# Minibinder variants against an actinomycete response regulator

A helix glycine, lying among leucines and isoleucines with no side chain of its own, marked the binding site on the target, a two-component system response regulator from Actinomycetes. The binder was a helical, 93-residue minibinder. All structures and outcomes here came from computation, and none from an assay.

Target sequence: MEIGDPARVLLVDASQLITEGLRISLQRTRRFRVVGVAHTSAEALRCLRGLLVDLVITDLCVPGGGPLRTVRDVREHRPTARTAVVSEMDSPEWAKAALEEGASAYLLKTTPLRELLPAFAEVLTGTDTLPDPRLGGLVSPPAELPPHTGLPQLSAREFDVLAEMLKGLDNTSIGRHLFISTDTVKTHVKAILRKLGARDRAQVVAMVLSGRVPH

Starting binder: SREMIELAYDFLQAAEVGAKQNVEKGKAVGDKEYYEASKKGLKAAREAIKAIKAGDYEKMREKAREYFESIKFEPQILKYGIFEDMKELVLSV

Structure prediction before any mutation:
């Protein structure tokens, strides 16, 4: 990384409060310049096509695309850019999947900012400091369930709903976030339960986060 | 410090934008309680912005606390490290 040239950052997260908090924090370091902000998968793709970007900081999933869509889009459209996933999901399966898809880090939104900012800087310098880009995150192997059991069968909209369920939102709040009715959310939740073989919503969360779910 | 004031101002502008988005979400899905809370948050964010621009930091903190109360309908955000750091910054001005 050249001294004096701040890294060009694309921020991808559905929350404007989060993207502005990150923008403020990154710019205070004088190591980063936020060149784009996207709140949906389509917006992120437009930014990737139209902007020169060194680092993409993205949620695991944003509206309009399934989990890891932005990670795959970066690999396809800006393969020289590094990608850090910042998620509320403490899931070894998703962390491993993100690294396998080409992300350099998988970080939690609960991580203090004083730890996130150095991690972003480390992602940018990782060719000399990270022996394998896939080692940039915290990962525990899933204990007993195969990764992605039932998840590839979810529709794009069902992935959107699942991501919101994992954030702890009730169906009404999920509807607000996705601009759909509560009844539509309930339909998607029922489909997710069936496809994952889960008896209830709490079991879905446990299955995805830990891989060790009582049946 | 002046730098902290400028950062707090920038975050309050983000809070106003987020509160506007929440008002529209509440309207779109017909969630009256969320909609009313979001309107209170939008008003509080705007009043905090006006106060910080006038150098009235005590009133800015008062209105910022009202804004932070309004977003209890977004409980996952309350757990985020980024948000907690920005909340602490704003209330420290």
């Amino acid at each position: 990384m050249e001294i004096g040239d701040p890294a060009r950052v694309l921020l991808v997260d559905a929350s404007q409060l989060i993207t502005e908090g990150l923008r403020i924090s990154l710019q205070r370091t004088r190591r980063f310049r936020v060149v784009g902000v996207a709140h949906t998968s389509a917006e992120a793709l437009r930014c990737l096509r139209g902007l020169l970007v060194d680092l993409v900081i993205t949620d695991l999933c944003v509206p309009g695309g399934g989990p890891l869509r932005t990670v795959r889009d970066v690999r396809e459209h800006r393969p020289t850019a590094r990608t850090a996933v910042v998620s509320e999901m403490d899931s070894p399966e998703w962390a491993k999947a993100a690294l396998e898809e080409g992300a350099s880090a998988y970080l939690l939104k609960t991580t203090p900012l004083r730890e996130l900012l150095p991690a972003f800087a480390e992602v940018l310098t990782g060719t000399d400091t990270l022996p394998d880009p896939r080692l940039g995150g915290l990962v525990s192997p899933p204990a007993e369930l195969p990764p992605h059991t039932g998840l590839p069968q979810l529709s794009a909209r069902e992935f959107d709903v699942l991501a919101e369920m994992l954030k702890g939102l009730d169906n009404t709040s999920i509807g607000r976030h996705l601009f759909i009715s509560t009844d539509t959310v309930k339909t998607h939740v029922k489909a997710i339960l069936r496809k994952l073989g889960a008896r209830d919503r709490a079991q879905v969360v446990a299955m995805v986060l830990s891989g060790r779910v009582p049946h | 410090s002046r730098e902290m004031i400028e950062l707090a101002y920038d975050f309050l502008q983000a809070a106003e934008v987020g509160a506007k988005q929440n008002v529209e979400k509440g309207k779109a899905v017909g969630d009256k309680e969320y909609y009313e809370a979001s309107k209170k948050g939008l008003k509080a964010a705007r009043e905090a912005i006006k106060a910080i621009k006038a150098g009235d930091y005590e009133k800015m903190r008062e209105k910022a606390r009202e804004y932070f109360e309004s977003i209890k309908f977004e409980p996952q955000i309350l757990k985020y490290g980024i948000f907690e750091d920005m909340k602490e910054l704003v209330l420290s001005v």

Each step was compared with the reference, the best design up to that point. All mutations were in the binder.

1. For Tyr34Leu, expected binding was on par with the reference's. Tyr34, in helix 2, had rested against target Arg176, whereas leucine found no lasting partner. Binder Tyr80 and Met86 picked up target Glu88 and Ile24, respectively, which may have offset the loss. Tyr34 stayed.

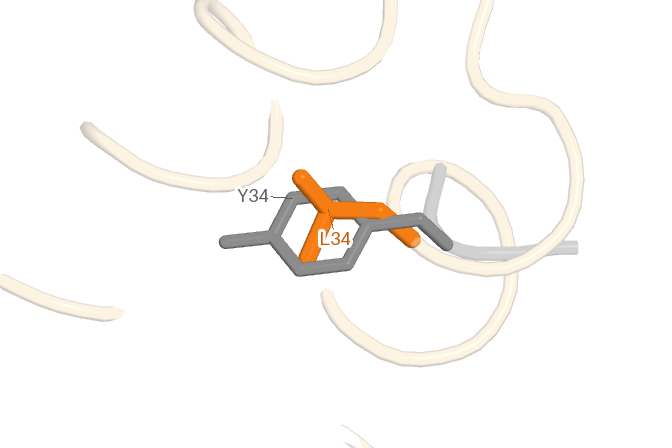
Tyr34Leu, with the old binder laid onto the new pose, the old side chain gray and the new one orange; target residues, blue in close-ups, are too distant to appear here. Only one of the repeated predictions is pictured each time, with dashes for its possible hydrogen bonds; the text goes by what most predictions agree on, which may be fewer bonds.

2. Our read on Ile82Arg was a large loss in predicted affinity. Ile82, in helix 5, had nestled against target Gly21, Leu22 and Leu116, and the variant could not be placed reliably. A long, charged side chain probably suited this nonpolar patch poorly. The mutation was dropped.

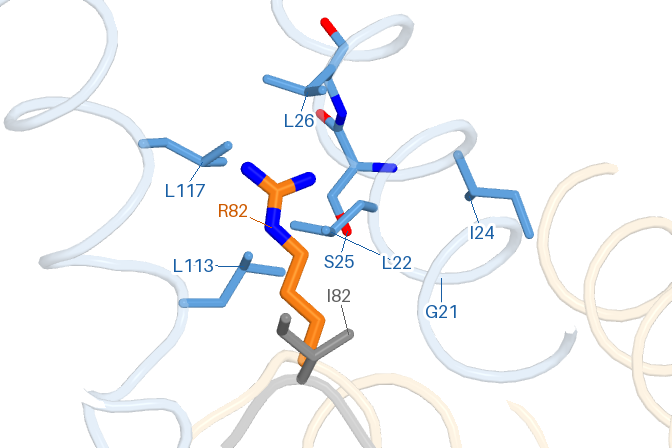
Ile82Arg laid onto the earlier pose, near target Gly21, Leu22 and Leu113.

3. There was reason to expect that Leu7Val+Gly81Thr left binding about unchanged. In helix 1, valine kept target Ile24 but no longer reached Arg28. In helix 5, threonine preserved the backbone hydrogen bond with target Lys109, lay along Thr110, Thr111 and Pro112, and hydrogen-bonded to the Thr111 backbone. The pose shifted, and gains and losses may have cancelled. Neither mutation was kept.

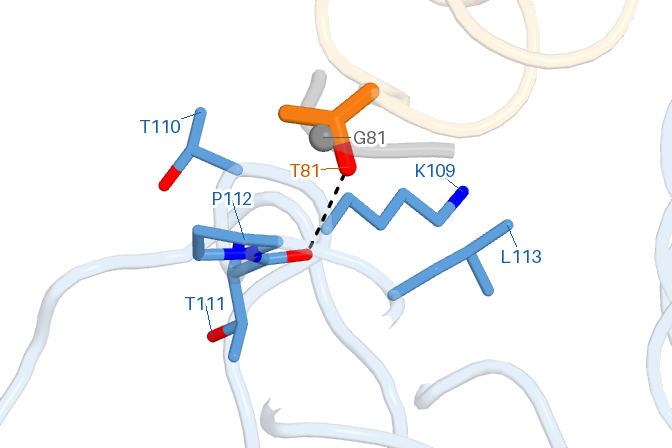
Gly81Thr beside target Lys109, Thr110, Thr111 and Pro112.

4. Following Ile82Asn, the binder was predicted to hold the target far less tightly. Isoleucine's fit against target Gly21, Leu22 and Leu116 again gave way to an uncertain placement. Asparagine is neutral and close to isoleucine in size, so its polar amide and different shape were the likelier problems. Ile82 remained.

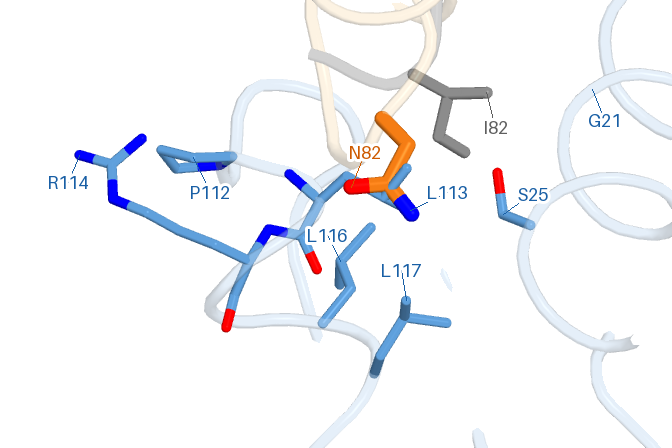
Ile82Asn laid onto the earlier pose, near target Gly21, Leu113 and Leu116.

5. For Lys25Ile, modelled binding roughly matched the reference's. Lysine, in helix 1, had leaned on target Phe179; isoleucine did likewise and also touched Arg176. Either hydrocarbon surface apparently served beside the aromatic ring, and Lys25 was retained.

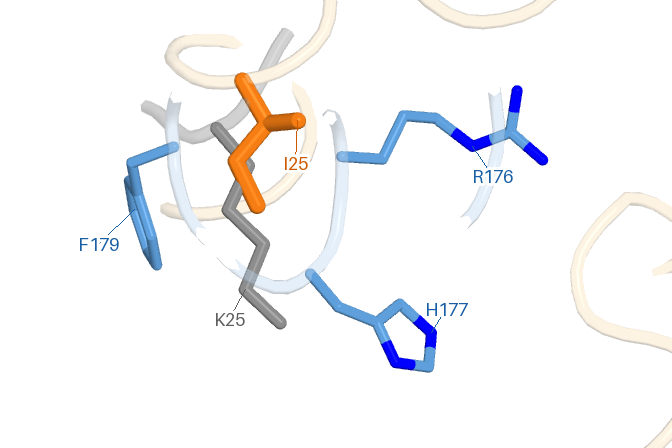
Lys25Ile with target Arg176, His177 and Phe179.

6. Tyr67Phe+Phe83Tyr read as no real difference in predicted affinity. Position 67, in helix 3, grazed target Leu17 with or without its hydroxyl. Adding a hydroxyl at position 83, in helix 5, coincided with that ring leaving Leu17, while binder Tyr80 and Met86 gained target Glu88 and Ile24, perhaps in compensation. The pair was set aside.

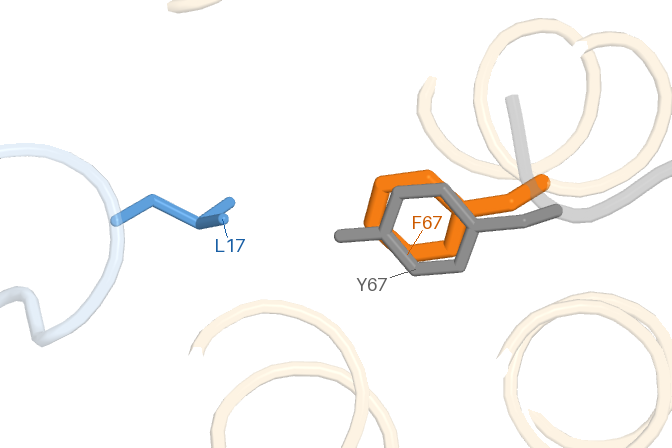
Tyr67Phe with target Leu17.

7. There were grounds to expect stronger binding from Ile71Met+Gln76Arg. In helix 4, Gln76 had lain against target Leu169; arginine instead formed a salt bridge with Glu88, despite the nearby positive charge of Lys167. Binder Tyr80 also gained a hydrogen bond to that glutamate. In helix 3, Met71 just brushed target Leu17, where isoleucine had lacked a steady contact. The bonds to Glu88 offered a plausible explanation, but neither mutation was tested alone. Both entered the reference.

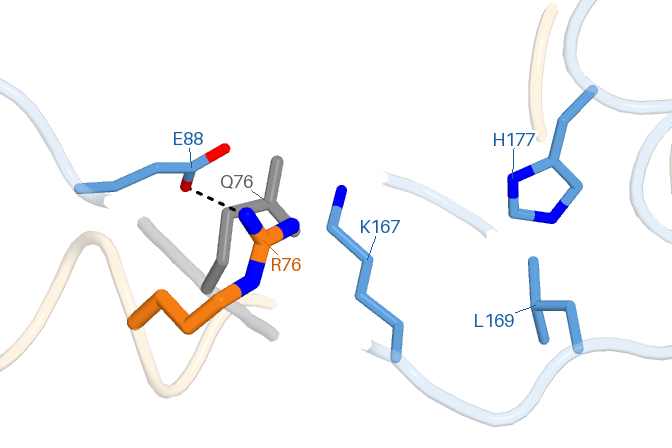
Gln76Arg among target Glu88, Lys167 and Leu169.

8. After Ala14Phe+Lys25Gln, computed binding was much weaker. Ala14, in helix 1, had sat against target Glu20; phenylalanine reached Gln16 too, and the pose moved. Position 25 had no stable contact in either this reference or the variant. The bulky ring may have displaced the helix, although the pairing left that unproven. Both were discarded.

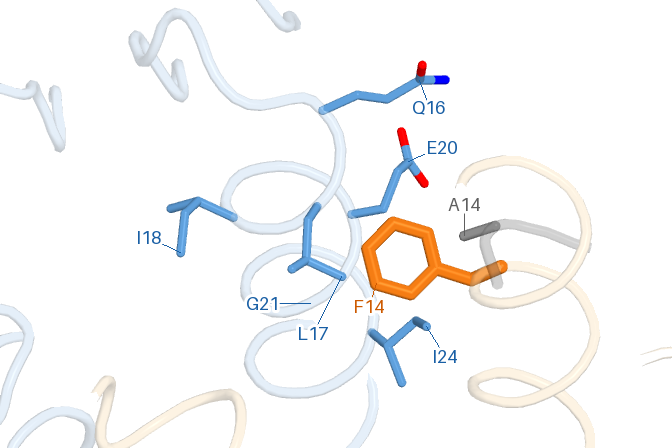
Ala14Phe facing target Gln16, Leu17 and Glu20.

9. For Asp10His, expected affinity stayed level with the reference's. The helix 1 aspartate had formed a salt bridge with target Arg23 while sitting near the like-charged Glu20. Histidine only skimmed Glu20, so an attraction and a repulsion probably disappeared together. Asp10 stayed.

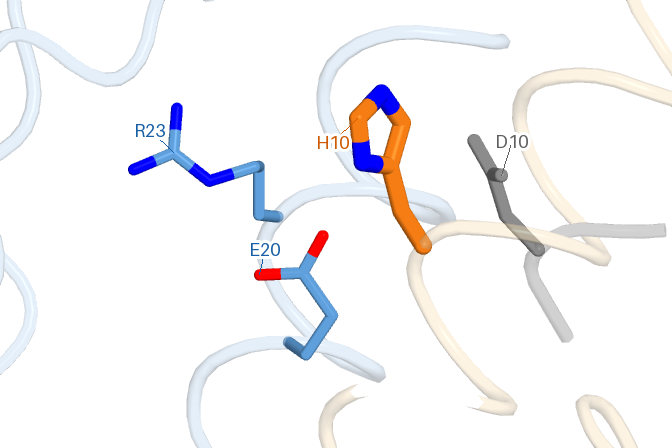
Asp10His with target Glu20 and Arg23.

10. Our read on Glu84Gln was a gain in predicted affinity. Neither side chain at this helix 5 position touched the target consistently, so the contacts did not explain the result. The mutation, which removed a negative charge, was carried forward.

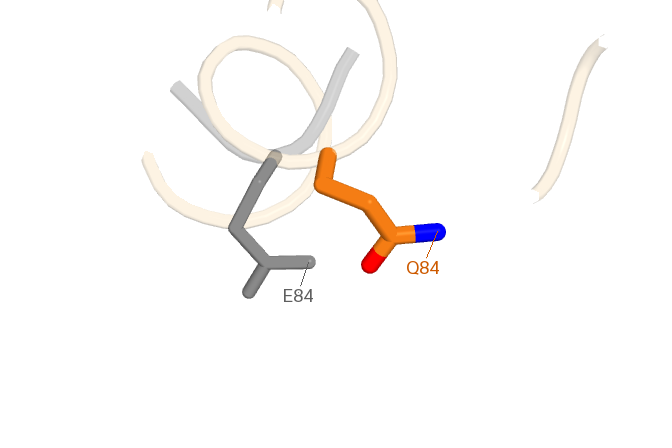
Glu84Gln, with no target residue near enough to draw.

11. There was reason to expect about the same binding from Ala28Leu+Gly81Ala. Leucine, in helix 1, made fuller contact with target Phe179, and Ala81 added target Pro112 while keeping the backbone bond to Lys109. However, binder Ile82 lost target Leu116, and binder Asp85 lost its hydrogen bond to the target's Leu113 backbone. The exchange seemed even, and neither mutation was adopted.

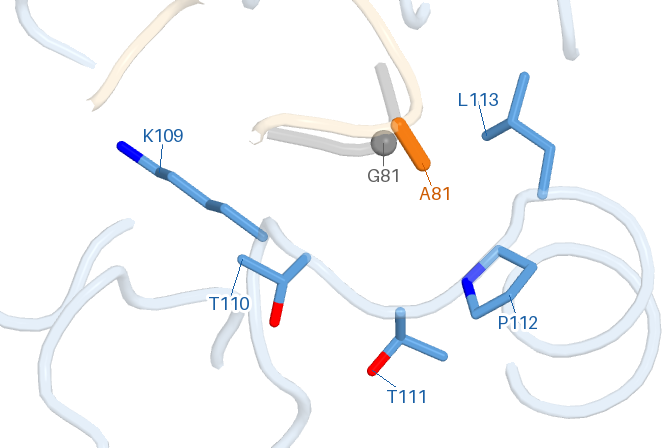
Gly81Ala beside target Lys109, Pro112 and Leu113.

12. Following Phe11Tyr, the binder was predicted to bind far more tightly. Phenylalanine, in helix 1, had contacted target Leu17 and Ile24. Tyrosine gave up Leu17, kept Ile24 and hydrogen-bonded to target Ser25. Binder Gln21 gained hydrogen bonds to the target backbone at Ala14 and Gln16, while binder Asp10 left target Glu20 and Arg23 for Ile24, which binder Leu7 released. The added hydroxyl probably helped seat the whole helix. This variant became the reference.

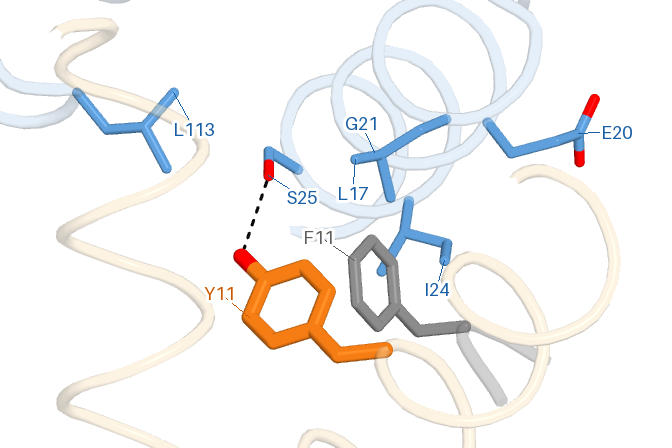
Phe11Tyr with target Leu17, Ile24 and Ser25.

13. For Phe73Ser, expected binding was close to the reference's. The helix 3 phenylalanine had no regular target partner, and serine made only glancing contact with target Arg176, suggesting a peripheral position. Phe73 was retained.

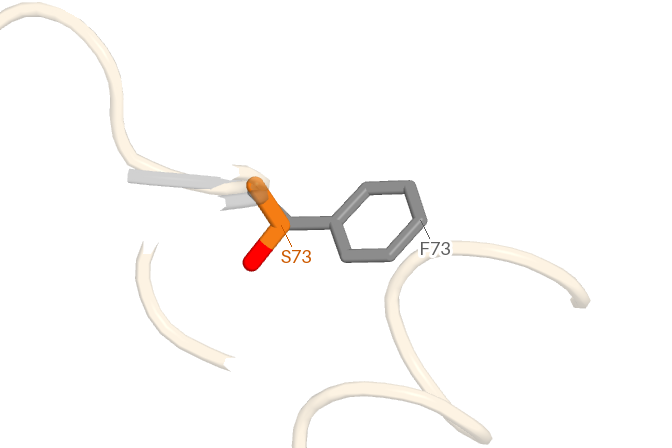
Phe73Ser, with no target residue within drawing distance.

14. Arg76Glu+Ile82Thr read as little change in computed affinity. Glutamate gave up arginine's salt bridges to target Glu88 and Glu164, escaped the repulsion from Lys167 and settled on Leu169. Threonine kept target Leu22 and Leu113 but lost Gly21. Its branching resembles isoleucine's, which may explain why it was tolerated where arginine and asparagine were not. New contacts elsewhere with target Arg176, Phe179 and Ile180 may also have compensated. The reference stood.

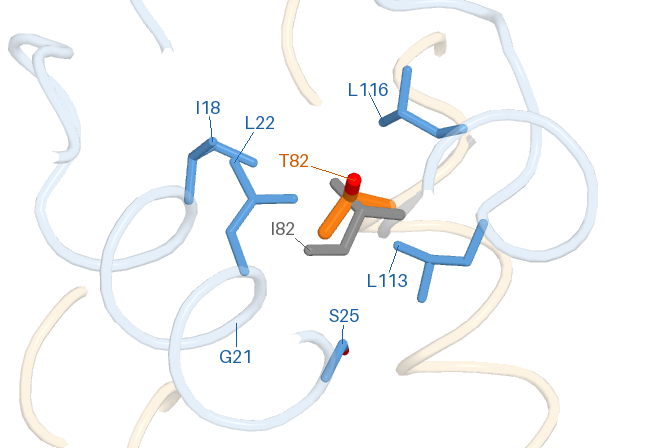
Ile82Thr among target Gly21, Leu22 and Leu113.

15. There were grounds to expect neither stronger nor weaker binding from Val29Trp. Valine, at the end of helix 1, had lightly touched target Ile180, whereas tryptophan lay against His177. Binder Arg76 meanwhile lost both its salt bridge to target Glu164 and its proximity to Lys167. The extra bulk apparently brought no net benefit and was not kept.

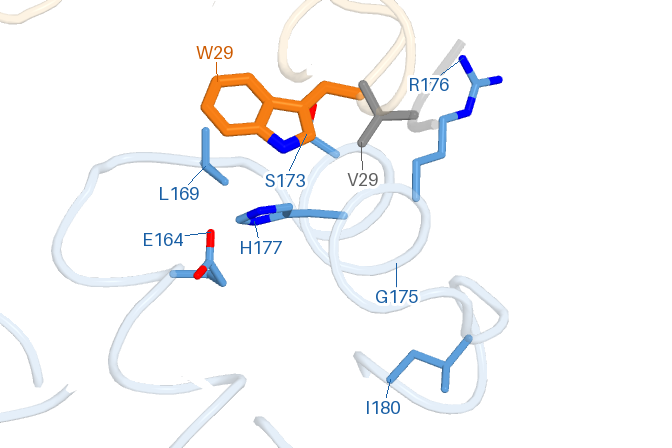
Val29Trp near target Arg176, His177 and Ile180.

The best design overall came from step 12. It carried Phe11Tyr+Ile71Met+Gln76Arg+Glu84Gln and was predicted to bind far more strongly than the start.

Final binder: SREMIELAYDYLQAAEVGAKQNVEKGKAVGDKEYYEASKKGLKAAREAIKAIKAGDYEKMREKAREYFESMKFEPRILKYGIFQDMKELVLSV

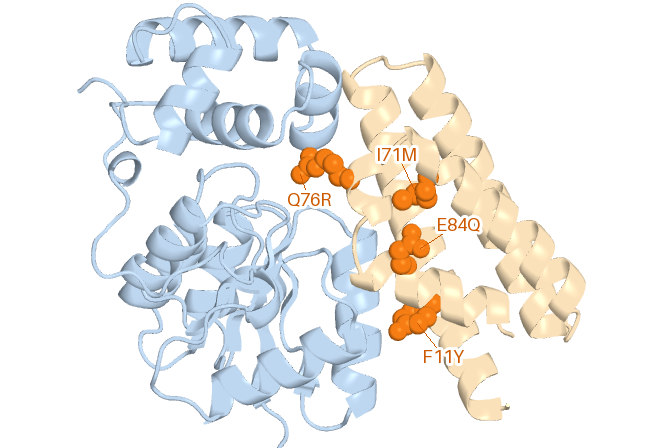
The final complex, with the target pale blue, the binder pale orange and side chains that differ from the start as orange spheres.

On binder helix 1, the predictions favored tyrosine at position 11, offering a ring to target Ile24 and a hydroxyl to Ser25. Alongside it sat a small alanine at 14, facing target Glu20, and a glutamine at 21, bonded to the target backbone. On helix 5, they favored a branched, uncharged residue such as isoleucine at 82, against target Gly21, Leu22 and Leu113, flanked by hydrogen bonds from binder Gly81 and Asp85 to the target backbone. They also preferred glutamine over glutamate at 84, and the pairing of Met71 with an Arg76 that reached target Glu88, although that salt bridge did not appear essential. Mutations around target Arg176 and Phe179 made little difference. The choices to avoid, by these predictions, were arginine or asparagine at 82 and, less certainly, a bulky ring at 14.